# Designing a nanobody against a bacterial restriction-modification control element

The starting design is a nanobody (VHH) modelled against a bacterial restriction-modification system control element. All structures and binding outcomes here are computer predictions, not measurements.

Target sequence: MGTHSPLIGYLNTSIFTSVKKNKILVQIGENIRVARLKQNLSQEQLSFKAGLDRSYVGGVERGERNIAAVNLIKIAEALNIKPALLLNDVSSHKEK

Starting nanobody: EVQLVESGGGLVQAGGSLRLSCAASGRTFGILLYGWFRQAPGKERTFVARIKVREGSTYYADSVKGRFTISRDNAKNTVYLQMNSLKPEDTAIYYCAATVRLGIFYILIYWGQGTQVTVSS

Computed backbone of the complex, before any changes:
């Protein structure tokens, strides 16, 4: 469910996107952010290290992008961790 | 280890051009990416451009798109940054960077010493 706040957004998809994020993507993004900060890396440095665009990594960390599996692997390698750790405590169960 | 040595910095008037070079030496066979970052006085180091060694694909910060070009000499372990239409806000120490894979889950960033670029108005 979205918020009741009126959006000045121009399209119906704009309004929908603004008020709701997928909880799975939010958790994955937070796991990435926590791991990045533990290594004292900026988003720009993580993006450079992973060979990805900073805007993409930023959107992933904010839960705004459905990260592709290949990019999840690249990020995990750049973070020097196994990819499974980026999925810690991620579940769709409570979303329903 | 990998060593990166930048050159080509200097003083230039706004609207002018400079070309930076970065020579890589040491264990260079593991390098995945080269990039340029810059650091203005009192600010954090920020991304400028990168090039992937195998694919050759490039990516630029919005502030430099259309003005800066990153390239690599395949025969040498050297990466370049061509900087055109320079502005006073481009004034910074420019750092070469490289990512090196040392293991399956072990990638490091190596940094050069930096070269000063000063753009006078």

Numbering runs sequentially along each chain, with no antibody scheme. The nanobody surrounds the target's helical Phe48 with Leu33 (CDR1), Phe37 (framework), Arg50 (CDR2), and Ala97, Thr99 and Ile109 (CDR3). CDR2 also meets the target loop holding Gly51 and Asp53, while CDR3 reaches across target Lys49 to Glu77 and Asn80. Each round modifies the best design so far, called the parent.

## Round 1: Arginine 50 to asparagine

As for this CDR2 replacement, the binder is predicted to end up binding far worse. Arg50 lies against target Phe48, hydrogen-bonds to the Gly51 backbone and forms a salt bridge with Asp53. Short, neutral asparagine probably cannot do all three, and the variant has no reliable placement.

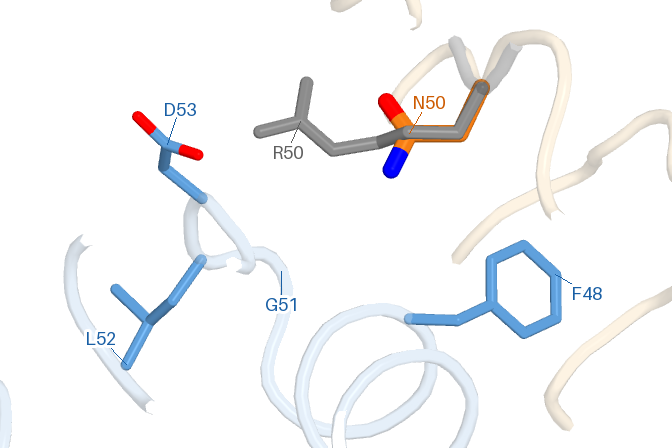
Arginine 50 (old, gray) to asparagine (new, orange), with target Phe48, Gly51 and Asp53 (blue). Dashes in these pictures mark polar contacts in a single prediction; the discussion ignores those that don't recur across predictions.

## Round 2: Arginine 50 to tryptophan

As far as predicted binding goes, tryptophan is very detrimental. The model finds no convincing pose. A large ring could in principle cover target Phe48, but it offers Asp53 no positive charge, so bulk seems a poor substitute.

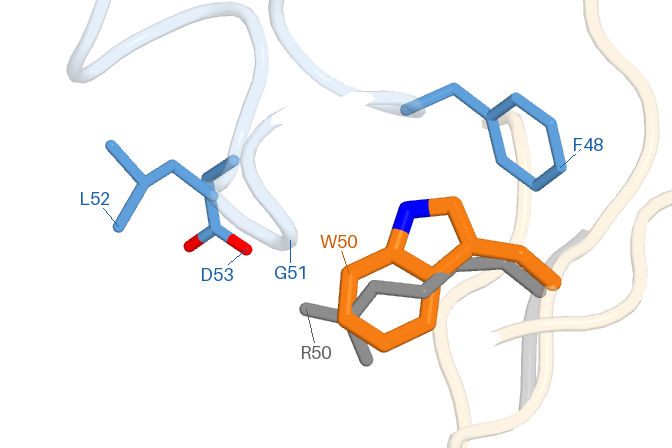
Arginine 50 to tryptophan, with target Phe48, Gly51 and Asp53.

## Round 3: Arginine 50 to tyrosine, tyrosine 59 to proline, isoleucine 107 to valine

Here's the takeaway for this trio: predicted binding deteriorates sharply. The pose becomes uncertain. In the parent, Arg50 and Tyr59 both meet target Asp53, and Ile107 rests on Lys49 and Glu77. Losing arginine is a likely culprit, but the effects cannot be separated.

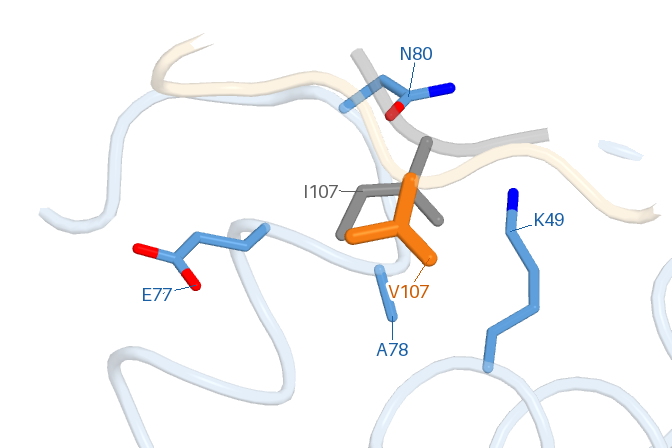
Isoleucine 107 to valine, with target Lys49, Glu77 and Asn80.

## Round 4: Leucine 33 to glutamine, leucine 108 to lysine

With this pair, the binder is expected to bind better. Leu33 leans on target Phe48 and Gly51; glutamine keeps the Phe48 contact and hydrogen-bonds to that residue's backbone. Position 108 in CDR3 only grazes target Lys49 either way. The new bond is a plausible explanation, though neither replacement is tested alone. Both carry forward.

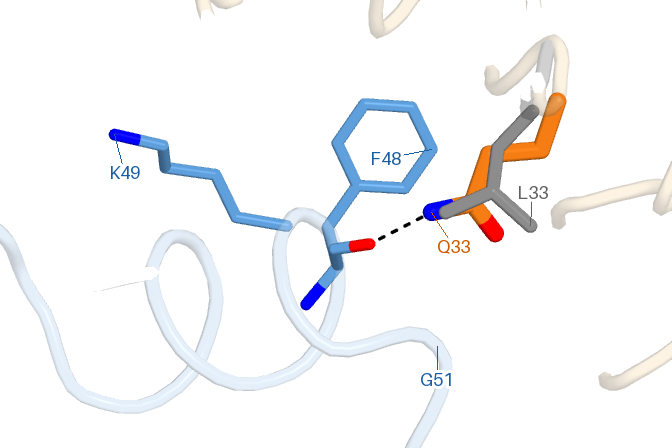
Leucine 33 to glutamine, with target Phe48, Lys49 and Gly51.

## Round 5: Arginine 50 to lysine

For modelled binding, lysine is detrimental. It keeps the contact with target Phe48 and hydrogen-bonds to the Leu52 backbone, but the Asp53 salt bridge disappears. Charge alone seems insufficient: arginine's longer reach and broad guanidinium group may be needed to span Phe48 and Asp53.

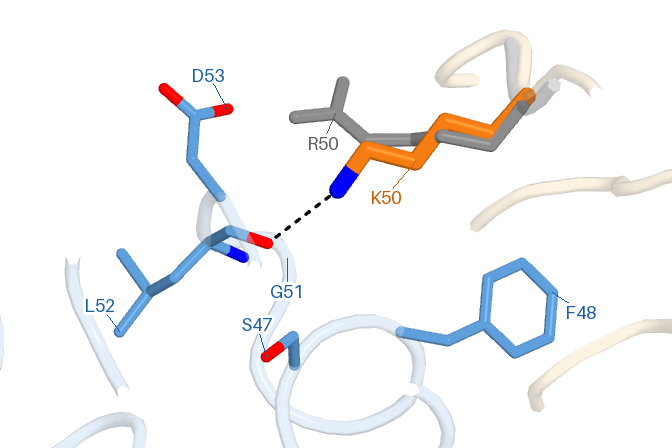
Arginine 50 to lysine, with target Phe48, Leu52 and Asp53.

## Round 6: Isoleucine 107 to phenylalanine

The takeaway for this CDR3 replacement is that predicted binding improves. Position 107 keeps its backbone hydrogen bonds to target Lys49 and Asn80 and its contacts with Lys49 and Glu77. The ring also reaches Ala78, probably filling the space between these helices better. Binder Gln33 gains a bond to the target's Lys49 backbone, though some other CDR3 contacts lapse. Phe107 joins the parent.

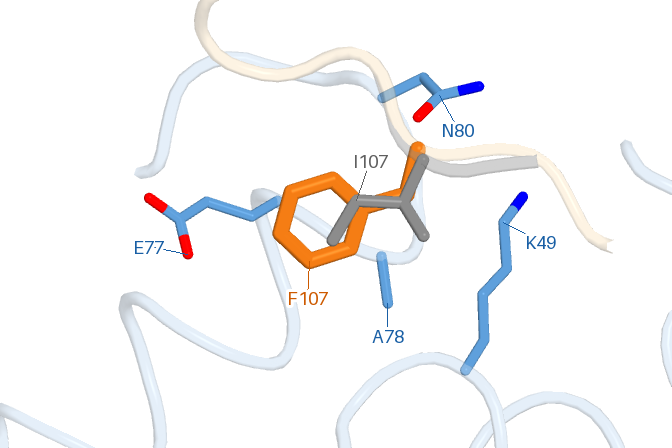
Isoleucine 107 to phenylalanine, with target Lys49, Glu77, Ala78 and Asn80.

## Round 7: Alanine 97 to isoleucine, threonine 99 to glutamine, isoleucine 109 to tryptophan

As for these three, the binder ends up far worse in predicted binding. The original CDR3 residues sit against target Phe48, Lys49 or both. Enlarging all three may crowd that helix, but with no trustworthy pose that remains a guess.

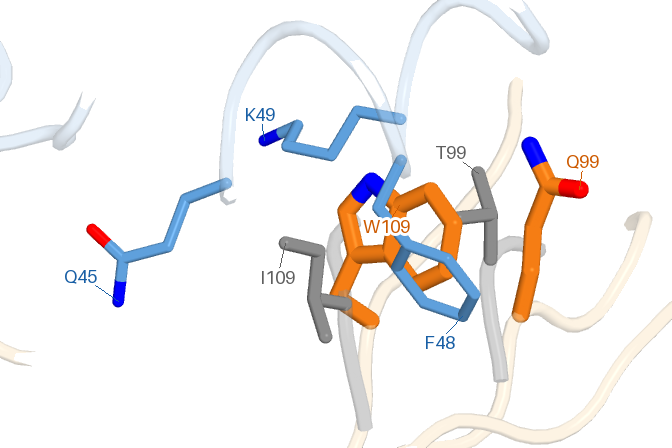
Isoleucine 109 to tryptophan and threonine 99 to glutamine, with target Gln45, Phe48 and Lys49.

## Round 8: Tyrosine 59 to lysine

As far as computed binding goes, this CDR2 replacement is highly detrimental. Tyr59 lies against target Asp53, so a positive charge might look attractive, yet the variant finds no dependable pose. Perhaps the flat ring gives support that flexible lysine cannot, and binder Arg50 already pairs with that charge.

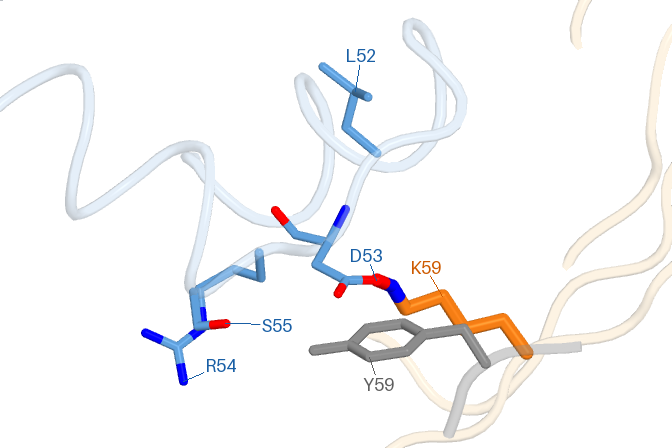
Tyrosine 59 to lysine, with target Asp53, Arg54 and Ser55.

## Round 9: Arginine 50 to lysine, tyrosine 106 to aspartate, lysine 108 to leucine

Here, predicted binding deteriorates badly. Lys50 retains target Phe48 but loses the bonds to Gly51 and Asp53. Asp106 trades tyrosine's packing against target Asn80 for a backbone hydrogen bond, and position 108 stays peripheral. Lys50 was already unfavorable alone; the others may add to the damage.

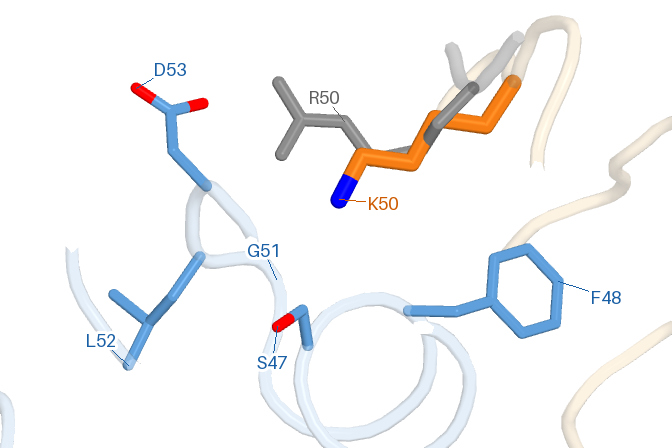
Arginine 50 to lysine, with target Phe48, Gly51 and Asp53.

## Round 10: Tyrosine 34 to asparagine, phenylalanine 107 to valine

With these two, the binder is predicted to bind worse. Position 34 in CDR1 only brushes target Phe48 either way. Val107 keeps its backbone bonds and adds one to target Glu77, but no longer presses against Lys49 or Ala78. That lost packing may matter, although Asn34 could contribute too.

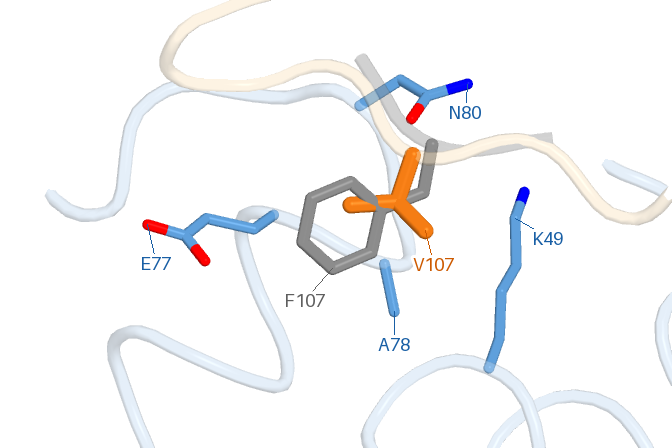
Phenylalanine 107 to valine, with target Lys49, Glu77 and Ala78.

## Round 11: Glutamine 33 to leucine, tyrosine 106 to phenylalanine

For expected binding, this pair is strongly detrimental. Leu33 still touches target Phe48 but cannot make glutamine's hydrogen bonds to the Phe48 and Lys49 backbone. Phe106 meets target Asn80 just as tyrosine does. This points toward Gln33, as round 4 did, without isolating it.

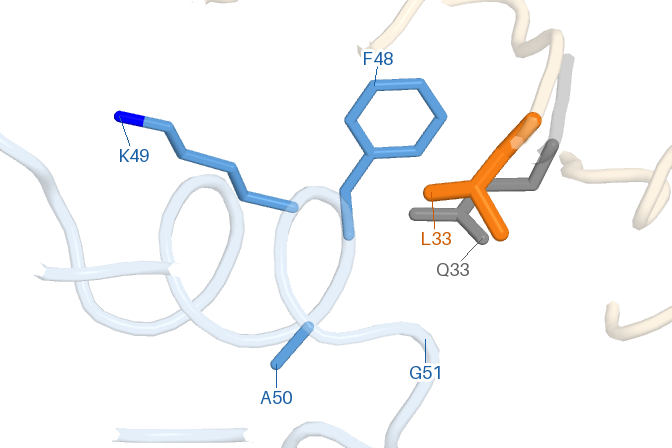
Glutamine 33 to leucine, with target Phe48 and Lys49.

## Round 12: Threonine 99 to serine

The takeaway for serine is that modelled binding falls steeply. Thr99 rests against target Lys49, and removing just its methyl group leaves no credible pose. Lost nonpolar surface may contribute, but the contacts do not explain so large a drop.

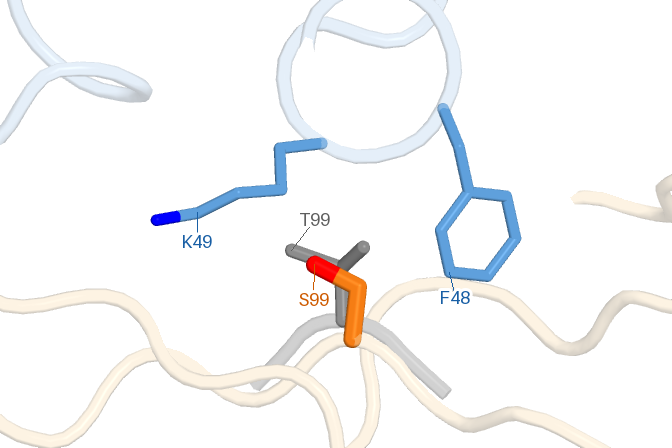
Threonine 99 to serine, with target Phe48 and Lys49.

## Round 13: Tyrosine 34 to glutamate, phenylalanine 105 to alanine, phenylalanine 107 to tyrosine

As for this set, the binder is predicted to bind about as well as before. Glu34 remains marginal, and Ala105 gives up the ring's packing against target Glu77, Ile81 and Pro83. Tyr107 still covers target Lys49, Glu77 and Ala78, gaining a hydrogen bond to Glu77 and losing the one to Lys49. Gains and losses may cancel, and the parent stays.

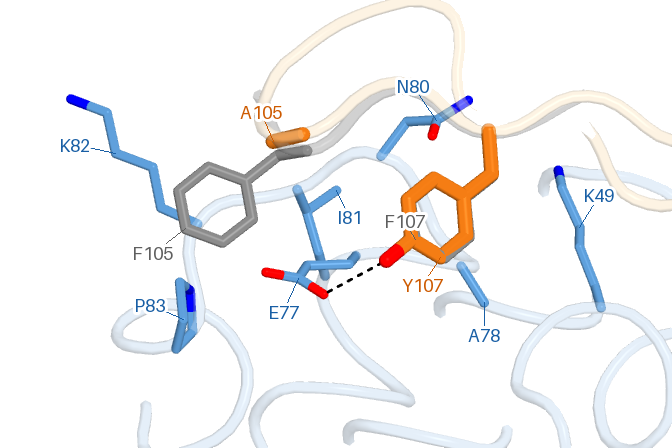
Phenylalanine 107 to tyrosine and phenylalanine 105 to alanine, with target Lys49, Glu77, Ile81 and Pro83.

## Round 14: Threonine 99 to tryptophan

As far as predicted binding goes, tryptophan does great harm. No clear pose emerges. Threonine already touches target Lys49, so there is probably little room for a double ring.

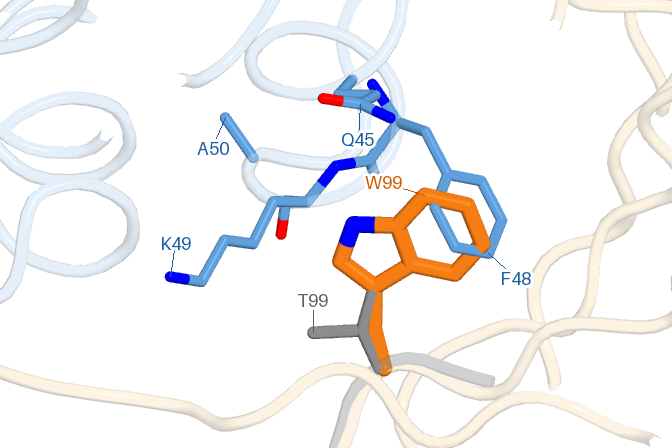
Threonine 99 to tryptophan, laid onto the parent's pose, with target Gln45, Phe48 and Lys49.

## Round 15: Threonine 99 to alanine

Here's the takeaway for alanine: computed binding improves. The contact shifts from target Lys49 to Phe48, binder Arg101 regains a salt bridge with target Glu77, and binder Phe105 moves toward Asn80 and Lys82. This spot seems to prefer something small with a methyl group, which threonine and alanine have and serine lacks. Ala99 is kept.

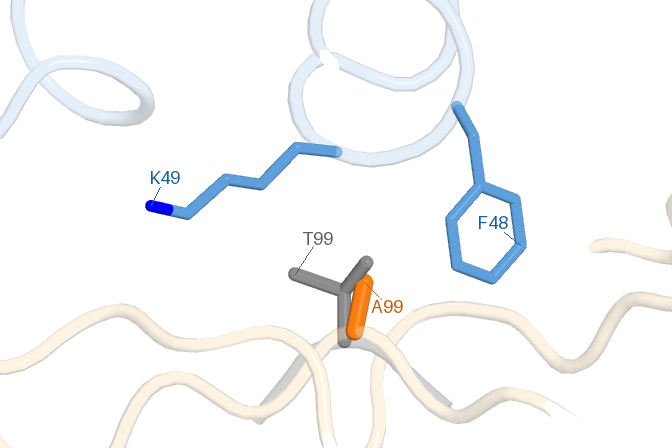
Threonine 99 to alanine, with target Phe48 and Lys49.

## Round 16: Leucine 32 to lysine, tyrosine 34 to leucine, valine 100 to alanine

With these three, the binder is expected to bind better. Positions 32 (CDR1) and 100 (CDR3) make no lasting target contact before or after, and 34 still only skims Phe48. Binder Gln33 and Arg101 gain packing against target Gly51 and Glu77, respectively. The effect may be indirect, since the replaced residues' own contacts do not explain it. All three carry forward.

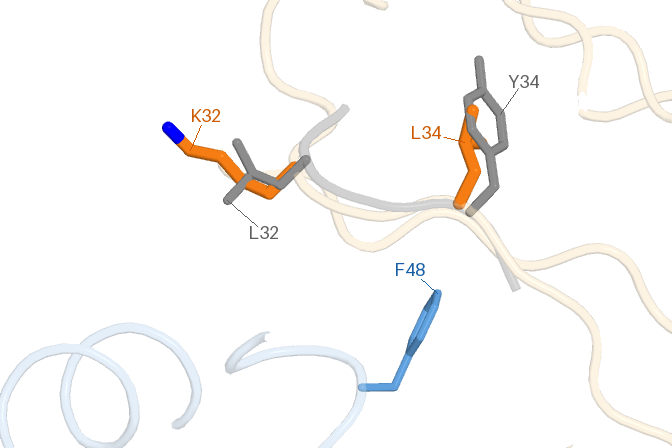
Tyrosine 34 to leucine and leucine 32 to lysine, with target Phe48.

## Round 17: Phenylalanine 107 to lysine

For predicted binding, lysine is detrimental. It preserves the backbone bonds and adds a hydrogen bond to the target's Lys49 backbone, but loses Ala78 and forms no salt bridge with Glu77. As with isoleucine and valine, missing Ala78 suggests that a ring fills this site better.

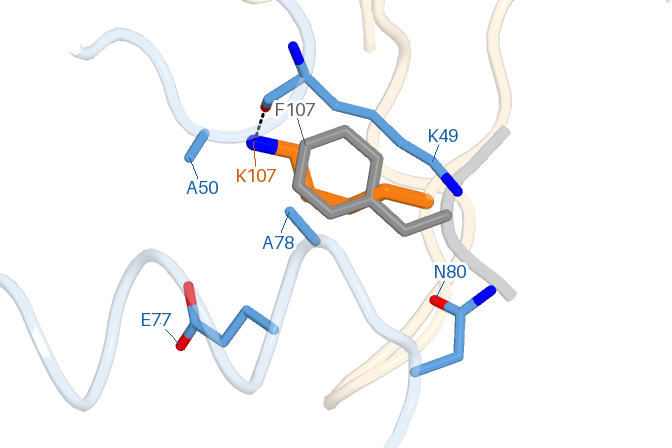
Phenylalanine 107 to lysine, with target Lys49, Glu77 and Ala78.

## The best design

The round 16 design is the best overall, with a confidently modelled interface and far better predicted binding than the start. It carries Lys32, Gln33, Leu34, Ala99, Ala100, Phe107 and Lys108.

Final nanobody: EVQLVESGGGLVQAGGSLRLSCAASGRTFGIKQLGWFRQAPGKERTFVARIKVREGSTYYADSVKGRFTISRDNAKNTVYLQMNSLKPEDTAIYYCAAAARLGIFYFKIYWGQGTQVTVSS

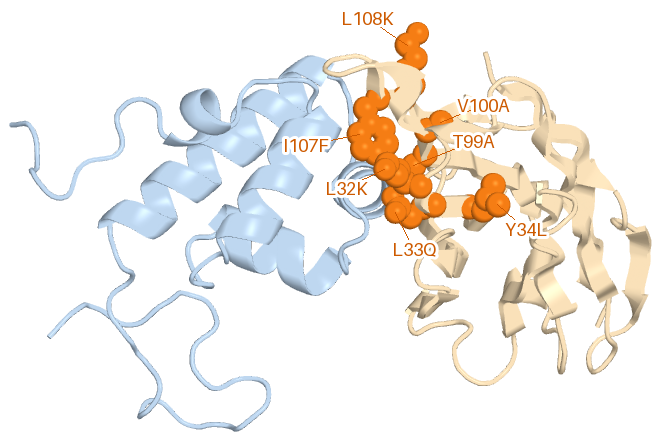
The final complex, with the target pale blue, the binder pale orange and side chains that differ from the start as orange spheres.

## What this target wants

The predictions favor a close fit around target Phe48, supplied by binder Phe37, Ile109 and small alanines at 97 and 99. Glutamine at 33 appears useful for bonding to the same helix's backbone. At target Asp53, they favor binder Arg50 with Tyr59 alongside. Among target Lys49, Glu77 and Ala78, they favor an aromatic ring at binder position 107, whose backbone bonds to Lys49 and Asn80.

They argue against all the tested substitutes for Arg50, lysine at 59 or 107, and serine or tryptophan at 99. Adding a positive charge near an acidic target residue is not enough: in these models, shape seems to matter as much as charge.